# Designing a nanobody against acyl carrier protein

The target is acyl carrier protein from Pseudomonadota.

Target sequence: MSEQQVFEHISTIVTRILSDKGQSPATLTPSTELLGGGVGIDSLDLAMLVRELEEVMGFDPFENGFIEFRTAGELAKLYVR

Starting nanobody, numbered sequentially along the chain: EVQLVESGGGLVQAGGSLRLSCAASGRSISDDIVGWFRQAPGKERTFVARISSSGGEIYYADSVKGRFTISRDNAKNTVYLQMNSLKPEDTAIYYCAAIHEKSFNPGLLYWGQGTQVTVSS

Structure prediction before any mutation:
């Protein structure tokens, strides 16, 4: 799965998370910071996003420890094999 | 590093009330976001409510707004969900979850074991 395809999954999941909280959707770009970037998600939302990505992608890029990321694009890269 | 234990579930008639507690041990959750989620039989776990570490930001799912109230007592290391005007659709296992508010590390999200809420018509 390409980095762009992973990014599209991230965007879709974030939109649903915000909708479930009753918040307006946010537009993401690969450079958008996931926390503190005006998206409106918090650390709990981010943890749920990563959990859903593991289910979609079939593997956990953090299984051997945390890999730092800040932006949607950086997160997407962790799922590109 | 943190253990979360939910309590306060049970069987209640429609229109009744229950108060759930999420008690934390092993560390303080005073700097954590805490959320309540629920899972009905055969369905996926869904968001119910969350409260920021300060208590200043609170969000509810549309289906529970006006009926449920989330609160926290940091001195007791506990978060509460007051559930009023209960409906059969609220029947589920209720889970609390906690994560440090500034964490980028999803592996530090902790879940409780859940408490059953059953609302009879």
């Amino acid at each position: 799965m390409s980095e762009q395809q992973v990014f599209e999954h991230i965007s879709t999941i974030v939109t649903r998370i915000l909708s479930d909280k009753g918040q307006s959707p946010a537009t993401l770009t690969p450079s958008t910071e996931l926390l503190g970037g005006g998206v409106g998600i918090d650390s709990l939302d981010l943890a749920m996003l990563v959990r859903e990505l593991e289910e979609v992608m079939g593997f956990d890029p953090f299984e051997n420890g945390f890999i730092e990321f800040r932006t949607a694009g950086e997160l997407a890269k962790l799922y590109v094999r | 590093e943190v253990q979360l234990v939910e309590s306060g579930g049970g069987l209640v008639q429609a229109g009744g009330s229950l108060r759930l507690s999420c008690a934390a041990s092993g560390r303080s959750i005073s700097d954590d976001i805490v959320g309540w989620f629920r899972q009905a039989p055969g369905k996926e776990r869904t968001f119910v409510a969350r409260i920021s570490s300060s208590g200043g930001e609170i969000y509810y799912a549309d289906s529970v707004k006006g009926r449920f109230t989330i609160s926290r007592d940091n001195a007791k290391n506990t978060v509460y969900l007051q559930m009023n005007s209960l409906k059969p659709e609220d029947t589920a296992i209720y889970y609390c979850a906690a994560i440090h508010e500034k964490s980028f590390n999803p592996g530090l999200l902790y879940w409780g074991q859940g408490t059953q809420v059953t609302v009879s018509s």

All structures and outcomes here come from computation, not from laboratory measurement.

## Trial 1: Ile33 to Ala

What happens when the binder's Ile33, in CDR1, shrinks to Ala?

Result: The mutation is predicted to diminish binding sharply. Ile33 rests against the target's Asp42 and Leu44, whereas the Ala variant cannot be placed reliably on the target. A methyl group is probably too small to cover Leu44. The starting design remains the template, the best design so far, on which each new mutation is made.

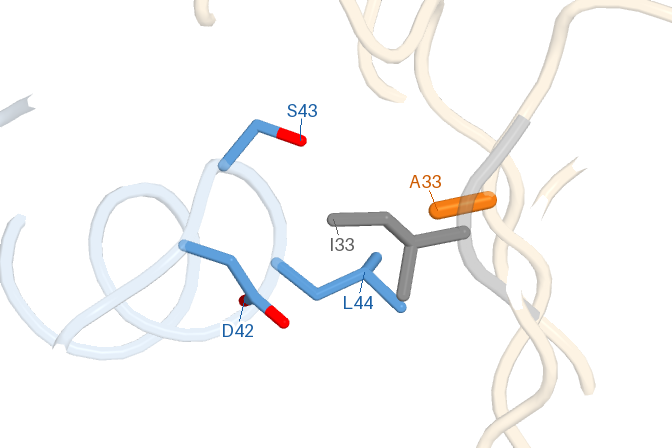
Ile33 to Ala near Asp42, Ser43 and Leu44, with the old side chain gray, the new one orange and target residues blue. Throughout, dashed lines are the polar contacts of just the one model drawn; the description keeps to bonds found in a majority of the models.

## Trial 2: Leu109 to Lys

What does changing Leu109 to Lys do in the binder's CDR3?

Result: Predicted affinity decreases steeply. Leu109 lies against Leu44 and Ala47 on a target helix, and with Lys no convincing complex emerges. Placing a charge against these nonpolar side chains is likely costly, so Leu stays.

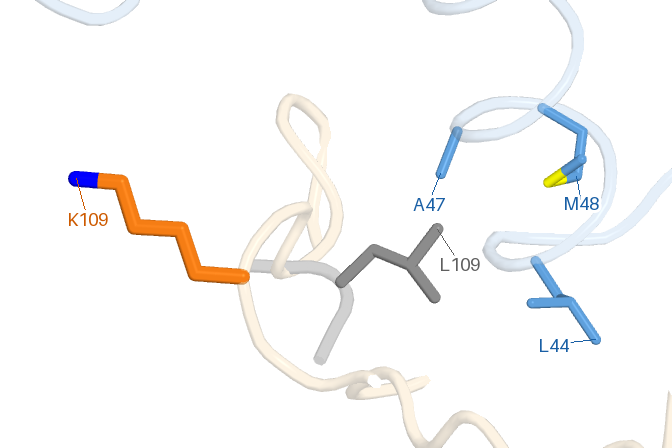
Leu109 to Lys, overlaid on the earlier design's pose, beside the target's Leu44, Ala47 and Met48.

## Trial 3: Ile33 to Met

Back in CDR1, how does the binder fare with Ile33 changed to Met?

Result: This is predicted to impair binding severely. The packing of Ile33 on the target's Asp42 and Leu44 gives way to an uncertain binding arrangement. Met is hydrophobic but flexible and unbranched. Together with Ala, it suggests that the site needs the shape of Ile as well as its nonpolar character. The template is unchanged.

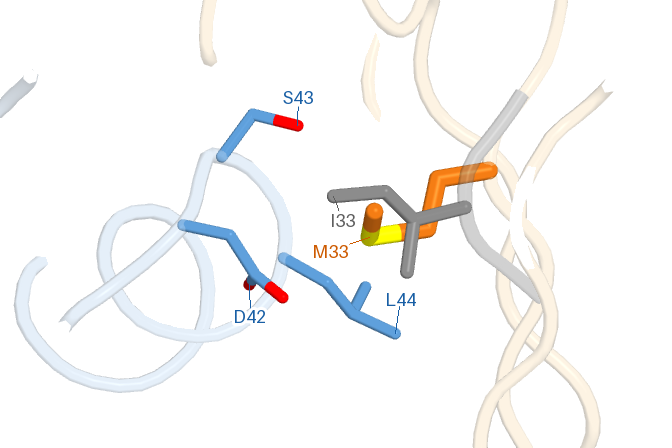
Ile33 to Met beside the target's Asp42, Ser43 and Leu44.

## Trial 4: Gly107 to Asn

What follows from giving CDR3 an extra side chain by mutating Gly107 to Asn?

Result: The mutation is predicted to boost binding. Gly107 has no lasting contact with the target, but Asn hydrogen-bonds to the backbone of Phe62 in a target loop. The binder's Arg50 also gains packing against Asp42, and its Phe104 against Phe66. An amide suits exposed backbone and plausibly anchors CDR3 here. This variant becomes the template.

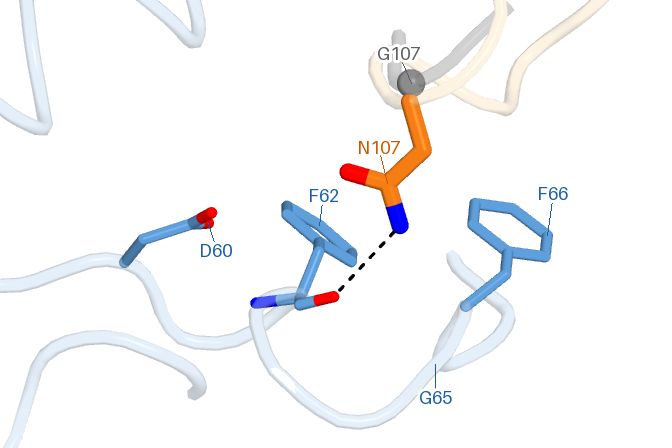
Gly107 to Asn near the target's Asp60, Phe62, Gly65 and Phe66.

## Trial 5: Asn105 to Leu

How does the binder respond when Asn105, also in CDR3, is changed to Leu?

Result: Predicted affinity falls heavily. Asn105 sits against the target's Phe66, an aromatic ring that might seem a natural partner for Leu, yet the variant has no dependable placement. Asn may help shape CDR3 in a way that Leu cannot, and it is retained.

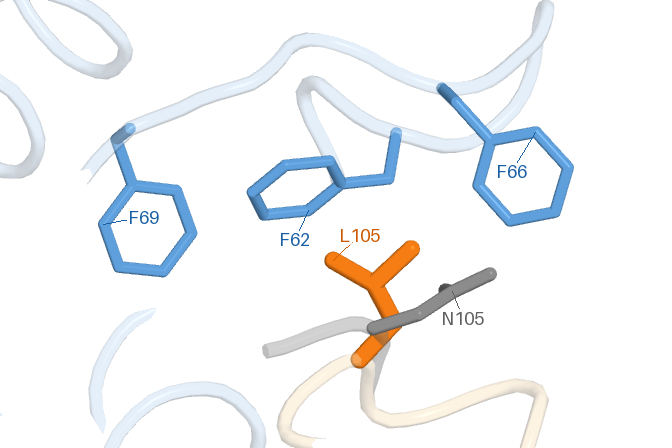
Asn105 to Leu among the target's Phe62, Phe66 and Phe69.

## Trial 6: Lys102 to Arg

Does exchanging one positive residue for another, Lys102 to Arg in CDR3, make a difference?

Result: Predicted binding is essentially unchanged. Lys102 only grazes the target's Leu35 and Ser43, and Arg just brushes Ser43. Elsewhere, the binder's Arg50 trades packing on Asp42 for packing on Leu44 and a salt bridge with Asp45, while its Phe47 leaves Lys21. Position 102 seems peripheral enough to accept either residue, and the template keeps Lys.

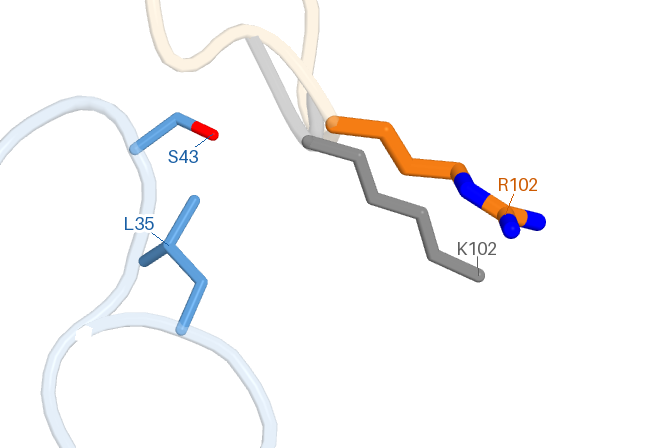
Lys102 to Arg near the target's Leu35 and Ser43.

## Trial 7: Asn105 to Met

What is the effect of a flexible, nonpolar side chain in CDR3, with Asn105 mutated to Met?

Result: The change is predicted to impair binding. Met still leans on the target's Phe66, but the binder's Asn107 loses its hydrogen bond to Phe62, and a new salt bridge from binder Arg50 to Asp45 does not make up the difference. Position 105 may therefore help to position its CDR3 neighbors. Asn stays.

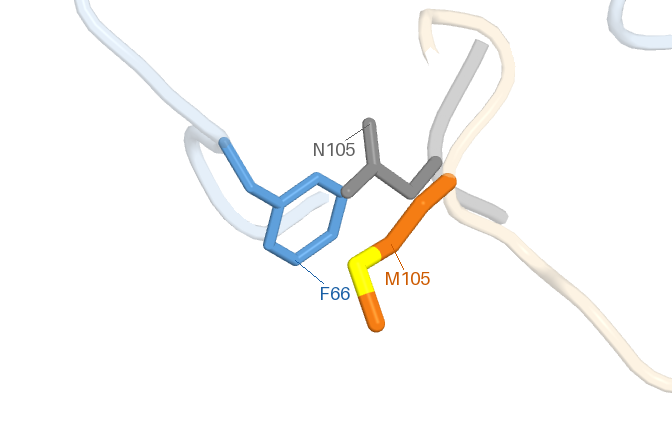
Asn105 to Met beside the target's Phe66.

## Trial 8: Asn107 to Ala

What happens if the template's Asn107, in CDR3, is trimmed to Ala?

Result: Predicted affinity decreases. The hydrogen bond to the target's Phe62 backbone disappears, and Ala finds no stable partner. The packing gained in trial 4 goes too, as does that of binder Phe47 on Lys21. The binder's Arg50 now touches Leu44, and its Arg45 nears the like-charged Arg51. The benefit of Asn107 thus seems to come from its amide, beyond simply replacing a flexible Gly, and it is kept.

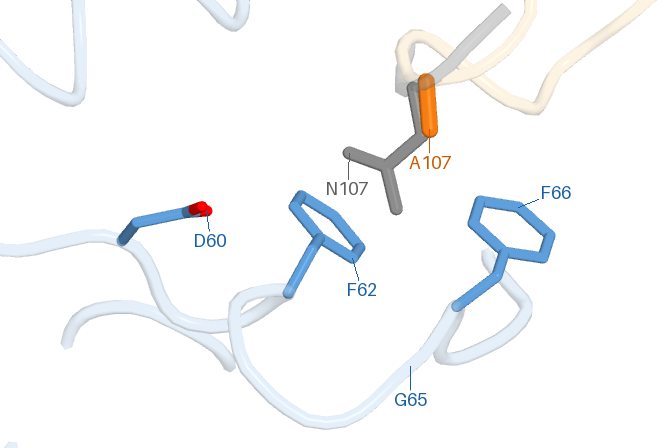
Asn107 to Ala near the target's Asp60, Phe62, Gly65 and Phe66.

## Trial 9: Tyr59 to Ile

Moving to the binder's CDR2, what comes of mutating Tyr59 to Ile?

Result: This mutation is predicted to improve binding. Tyr59 touches the target's Lys21 and Gln23, while Ile touches only Lys21, and the binder's Arg50 stops packing on Asp42. These losses do not explain the gain, though a compact aliphatic group may fit the hydrocarbon stem of Lys21 more comfortably. Ile59 joins the template.

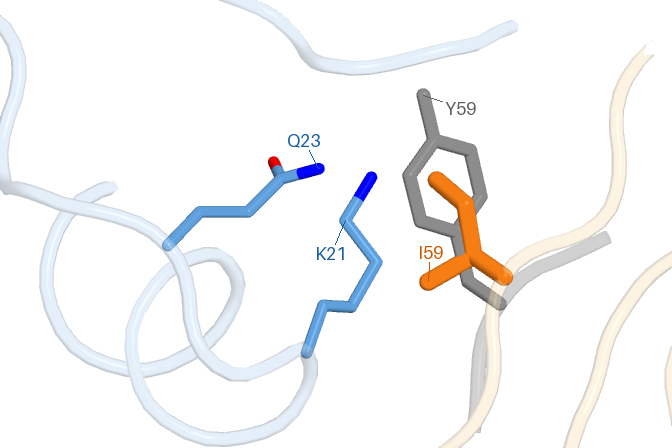
Tyr59 to Ile beside the target's Lys21 and Gln23.

## Trial 10: Asn105 to Ser

How does a small polar replacement in CDR3, Asn105 to Ser, perform?

Result: Predicted affinity drops substantially. Ser maintains contact with the target's Phe66, but the bond from binder Asn107 to Phe62 is lost again. A backbone hydrogen bond to the target's Ser43 shifts from Lys102 to Glu101, and binder Arg45 approaches the target's Arg51. Since Leu, Met and Ser all fall short, the particular geometry of Asn probably matters more than polarity alone. The template stands.

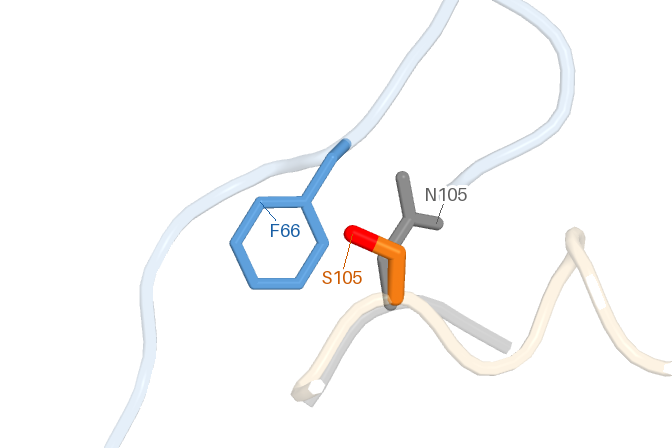
Asn105 to Ser next to the target's Phe66.

## Trial 11: Pro106 to Asp

What does the next CDR3 position make of a change from Pro106 to Asp?

Result: The mutation is predicted to diminish binding greatly. Pro106 nestles among the target's Ala47, Val50, Phe62 and Phe66. Asp gives up that packing and lies near the target's Asp60, another negative charge. CDR3 also rearranges: Phe104 moves from Leu35 toward Ala47 and Val50, and backbone bonding to Ser43 passes from Lys102 and Ser103 to His100. Lost packing, repulsion and a less rigid loop may all contribute. Pro is retained.

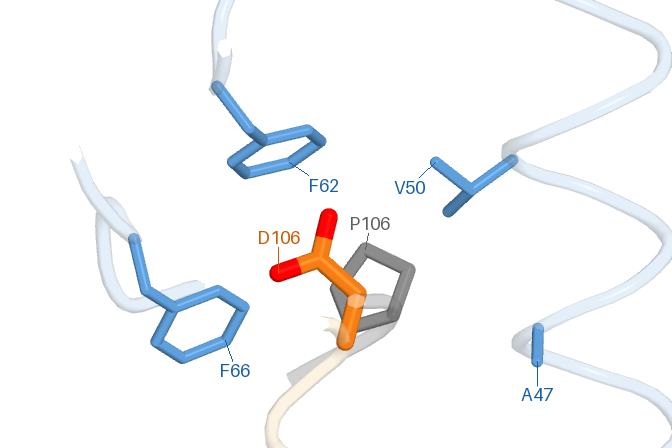
Pro106 to Asp amid the target's Ala47, Val50, Phe62 and Phe66.

## Trial 12: Leu109 to Trp

What happens when CDR3 carries a larger hydrophobic residue, with Leu109 changed to Trp?

Result: A large decrease in affinity is predicted. Leu109 contacts the target's Ala47 in the template, but the Trp variant yields no trustworthy complex. Its rigid double ring is probably too bulky to lie against the helix. With Lys also disfavored, the position appears to need a medium-sized nonpolar residue, and Leu remains.

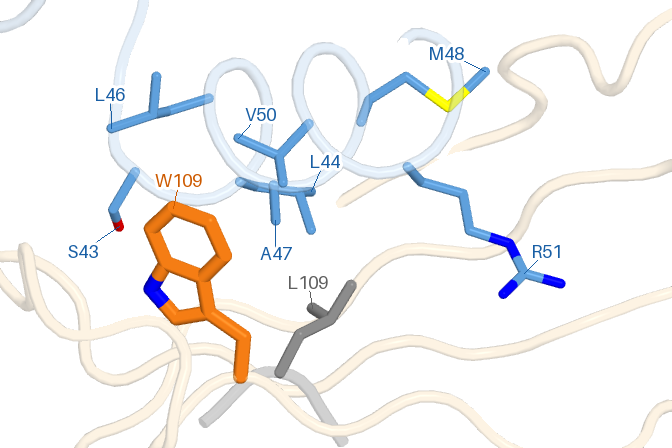
Leu109 to Trp beside target residues including Leu44, Ala47, Met48 and Arg51.

## Trial 13: Arg50 to Gln

What is the consequence of removing a charge from CDR2 by mutating Arg50 to Gln?

Result: Predicted affinity increases. Arg50 forms a salt bridge with the target's Asp42 but also sits near the positive Lys21. Gln hydrogen-bonds to both and packs against Leu44. A neutral amide can donate to an acid and accept from an amine, which likely suits this mixed pair better than a positive charge does. Gln50 is carried forward.

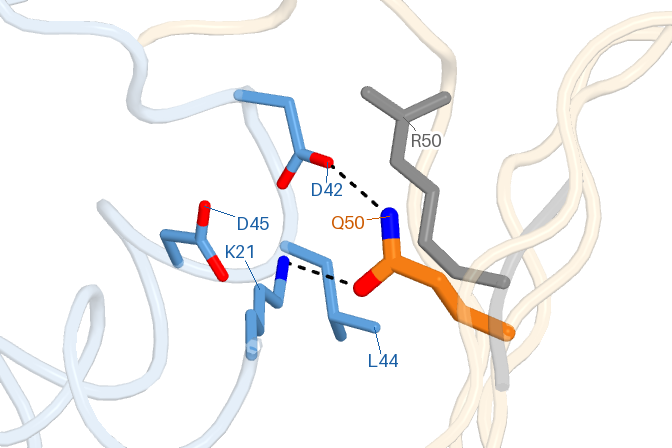
Arg50 to Gln near the target's Lys21, Asp42, Leu44 and Asp45.

## Trial 14: Phe104 to Asp

How does the binder fare when an aromatic CDR3 residue turns acidic, Phe104 to Asp?

Result: Predicted binding stays about level. Phe104 touches the target's Leu35, Leu46, Phe66, Phe69 and Arg70. Asp keeps only Phe66, while binder Pro106 gains contact with Ala47. The contacts do not explain why so much packing can be lost at so little cost, a reminder that a well-connected residue need not be essential. The template keeps Phe.

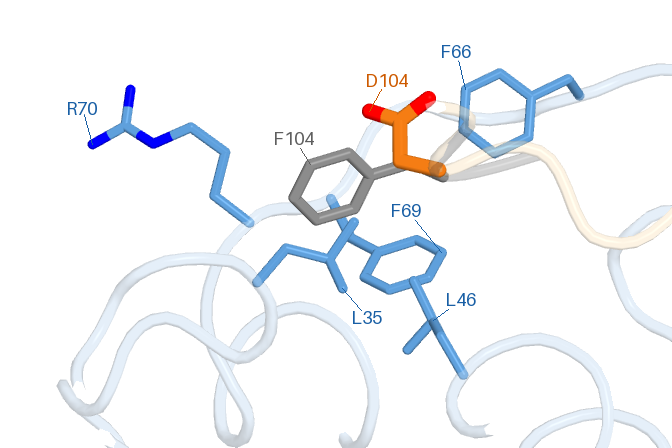
Phe104 to Asp near the target's Leu35, Leu46, Phe66, Phe69 and Arg70.

## Trial 15: Leu108 to Asp

What about an acid further along CDR3, with Leu108 mutated to Asp?

Result: The mutation is predicted to boost binding. Neither Leu nor Asp makes a persistent target contact, and the only other change is that binder Phe104 loses touch with Arg70. The contacts offer no explanation, although an indirect effect on loop shape is possible. Asp108 enters the template.

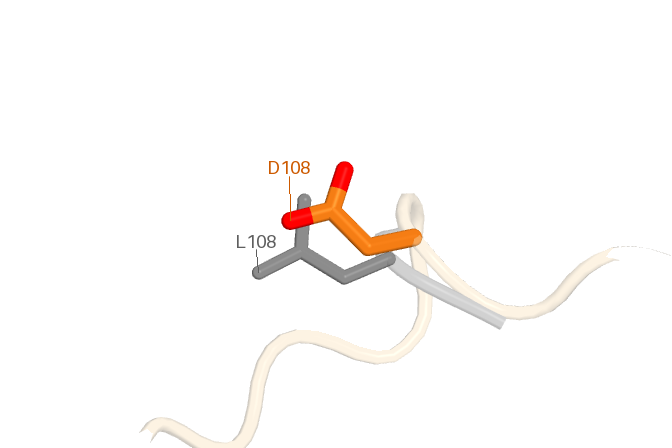
Leu108 to Asp, with no target residue close enough to be drawn.

## Trial 16: Ile59 to Val

Does shortening a CDR2 side chain by one carbon, Ile59 to Val, matter?

Result: Predicted affinity hardly moves. Both residues rest on the target's Lys21, suggesting that either branched aliphatic group covers it adequately. Ile stays in the template.

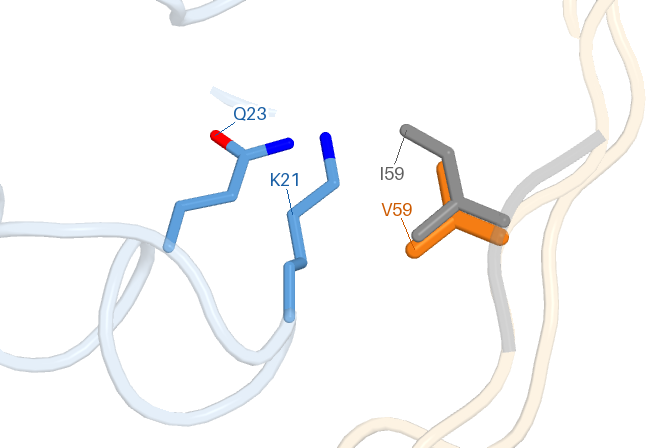
Ile59 to Val beside the target's Lys21 and Gln23.

## Trial 17: Gln50 to Arg

With Asp108 now in the binder, what does reverting Gln50 to Arg in CDR2 do?

Result: The reversal is predicted to impair binding. The hydrogen bonds from Gln to the target's Lys21 and Asp42 give way to a salt bridge with Asp42 and a like-charge encounter with Lys21. As in trial 13, the attraction apparently does not repay that cost, so Gln is kept.

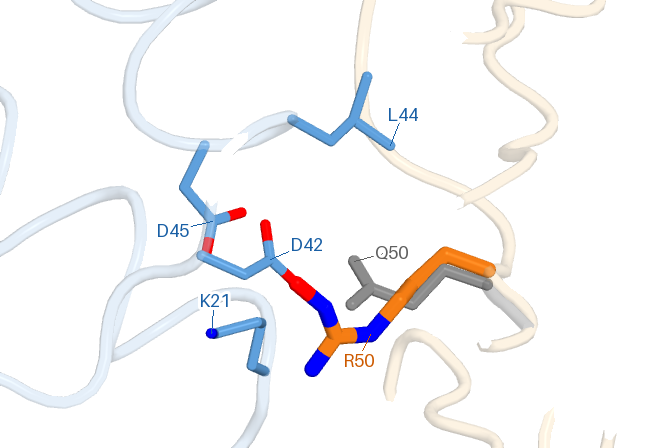
Gln50 to Arg near the target's Lys21, Asp42, Leu44 and Asp45.

## What this target wants from a binder

The best design is the template from trial 15, combining Arg50 to Gln, Tyr59 to Ile, Gly107 to Asn and Leu108 to Asp. It has a confidently modelled interface and is predicted to bind far better than the starting nanobody.

Final sequence: EVQLVESGGGLVQAGGSLRLSCAASGRSISDDIVGWFRQAPGKERTFVAQISSSGGEIIYADSVKGRFTISRDNAKNTVYLQMNSLKPEDTAIYYCAAIHEKSFNPNDLYWGQGTQVTVSS

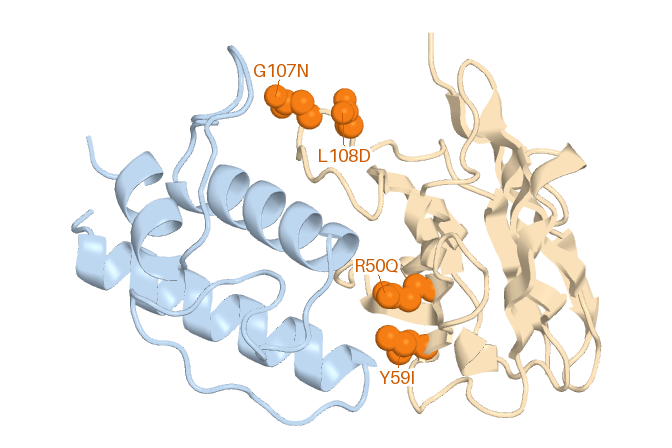
The final complex, with the target pale blue, the binder pale orange and side chains that differ from the start as orange spheres.

The predictions favor well-fitted nonpolar side chains against the target helix bearing Leu44, Ala47 and Met48, namely the binder's Ile33 and Leu109. The binder's Phe37, Ile99 and Trp111 also pack there, though they are untested. Against the target's Val50, Phe62 and Phe66, the favored CDR3 stretch is Asn105, Pro106 and Asn107, which combines packing with a hydrogen bond to target backbone. Around the target's Lys21 and Asp42, the predictions prefer a neutral amide at binder position 50, with Ile or Val at 59 resting on Lys21. Asp is favored over Leu at 108 for unclear reasons, while 102 tolerates Arg and 104 tolerates Asp.

The predictions argue against Ala or Met at binder position 33, charge or great bulk at 109, Leu, Met or Ser at 105, an acid at 106, loss of the amide at 107, and a positive charge at 50 beside the target's Lys21.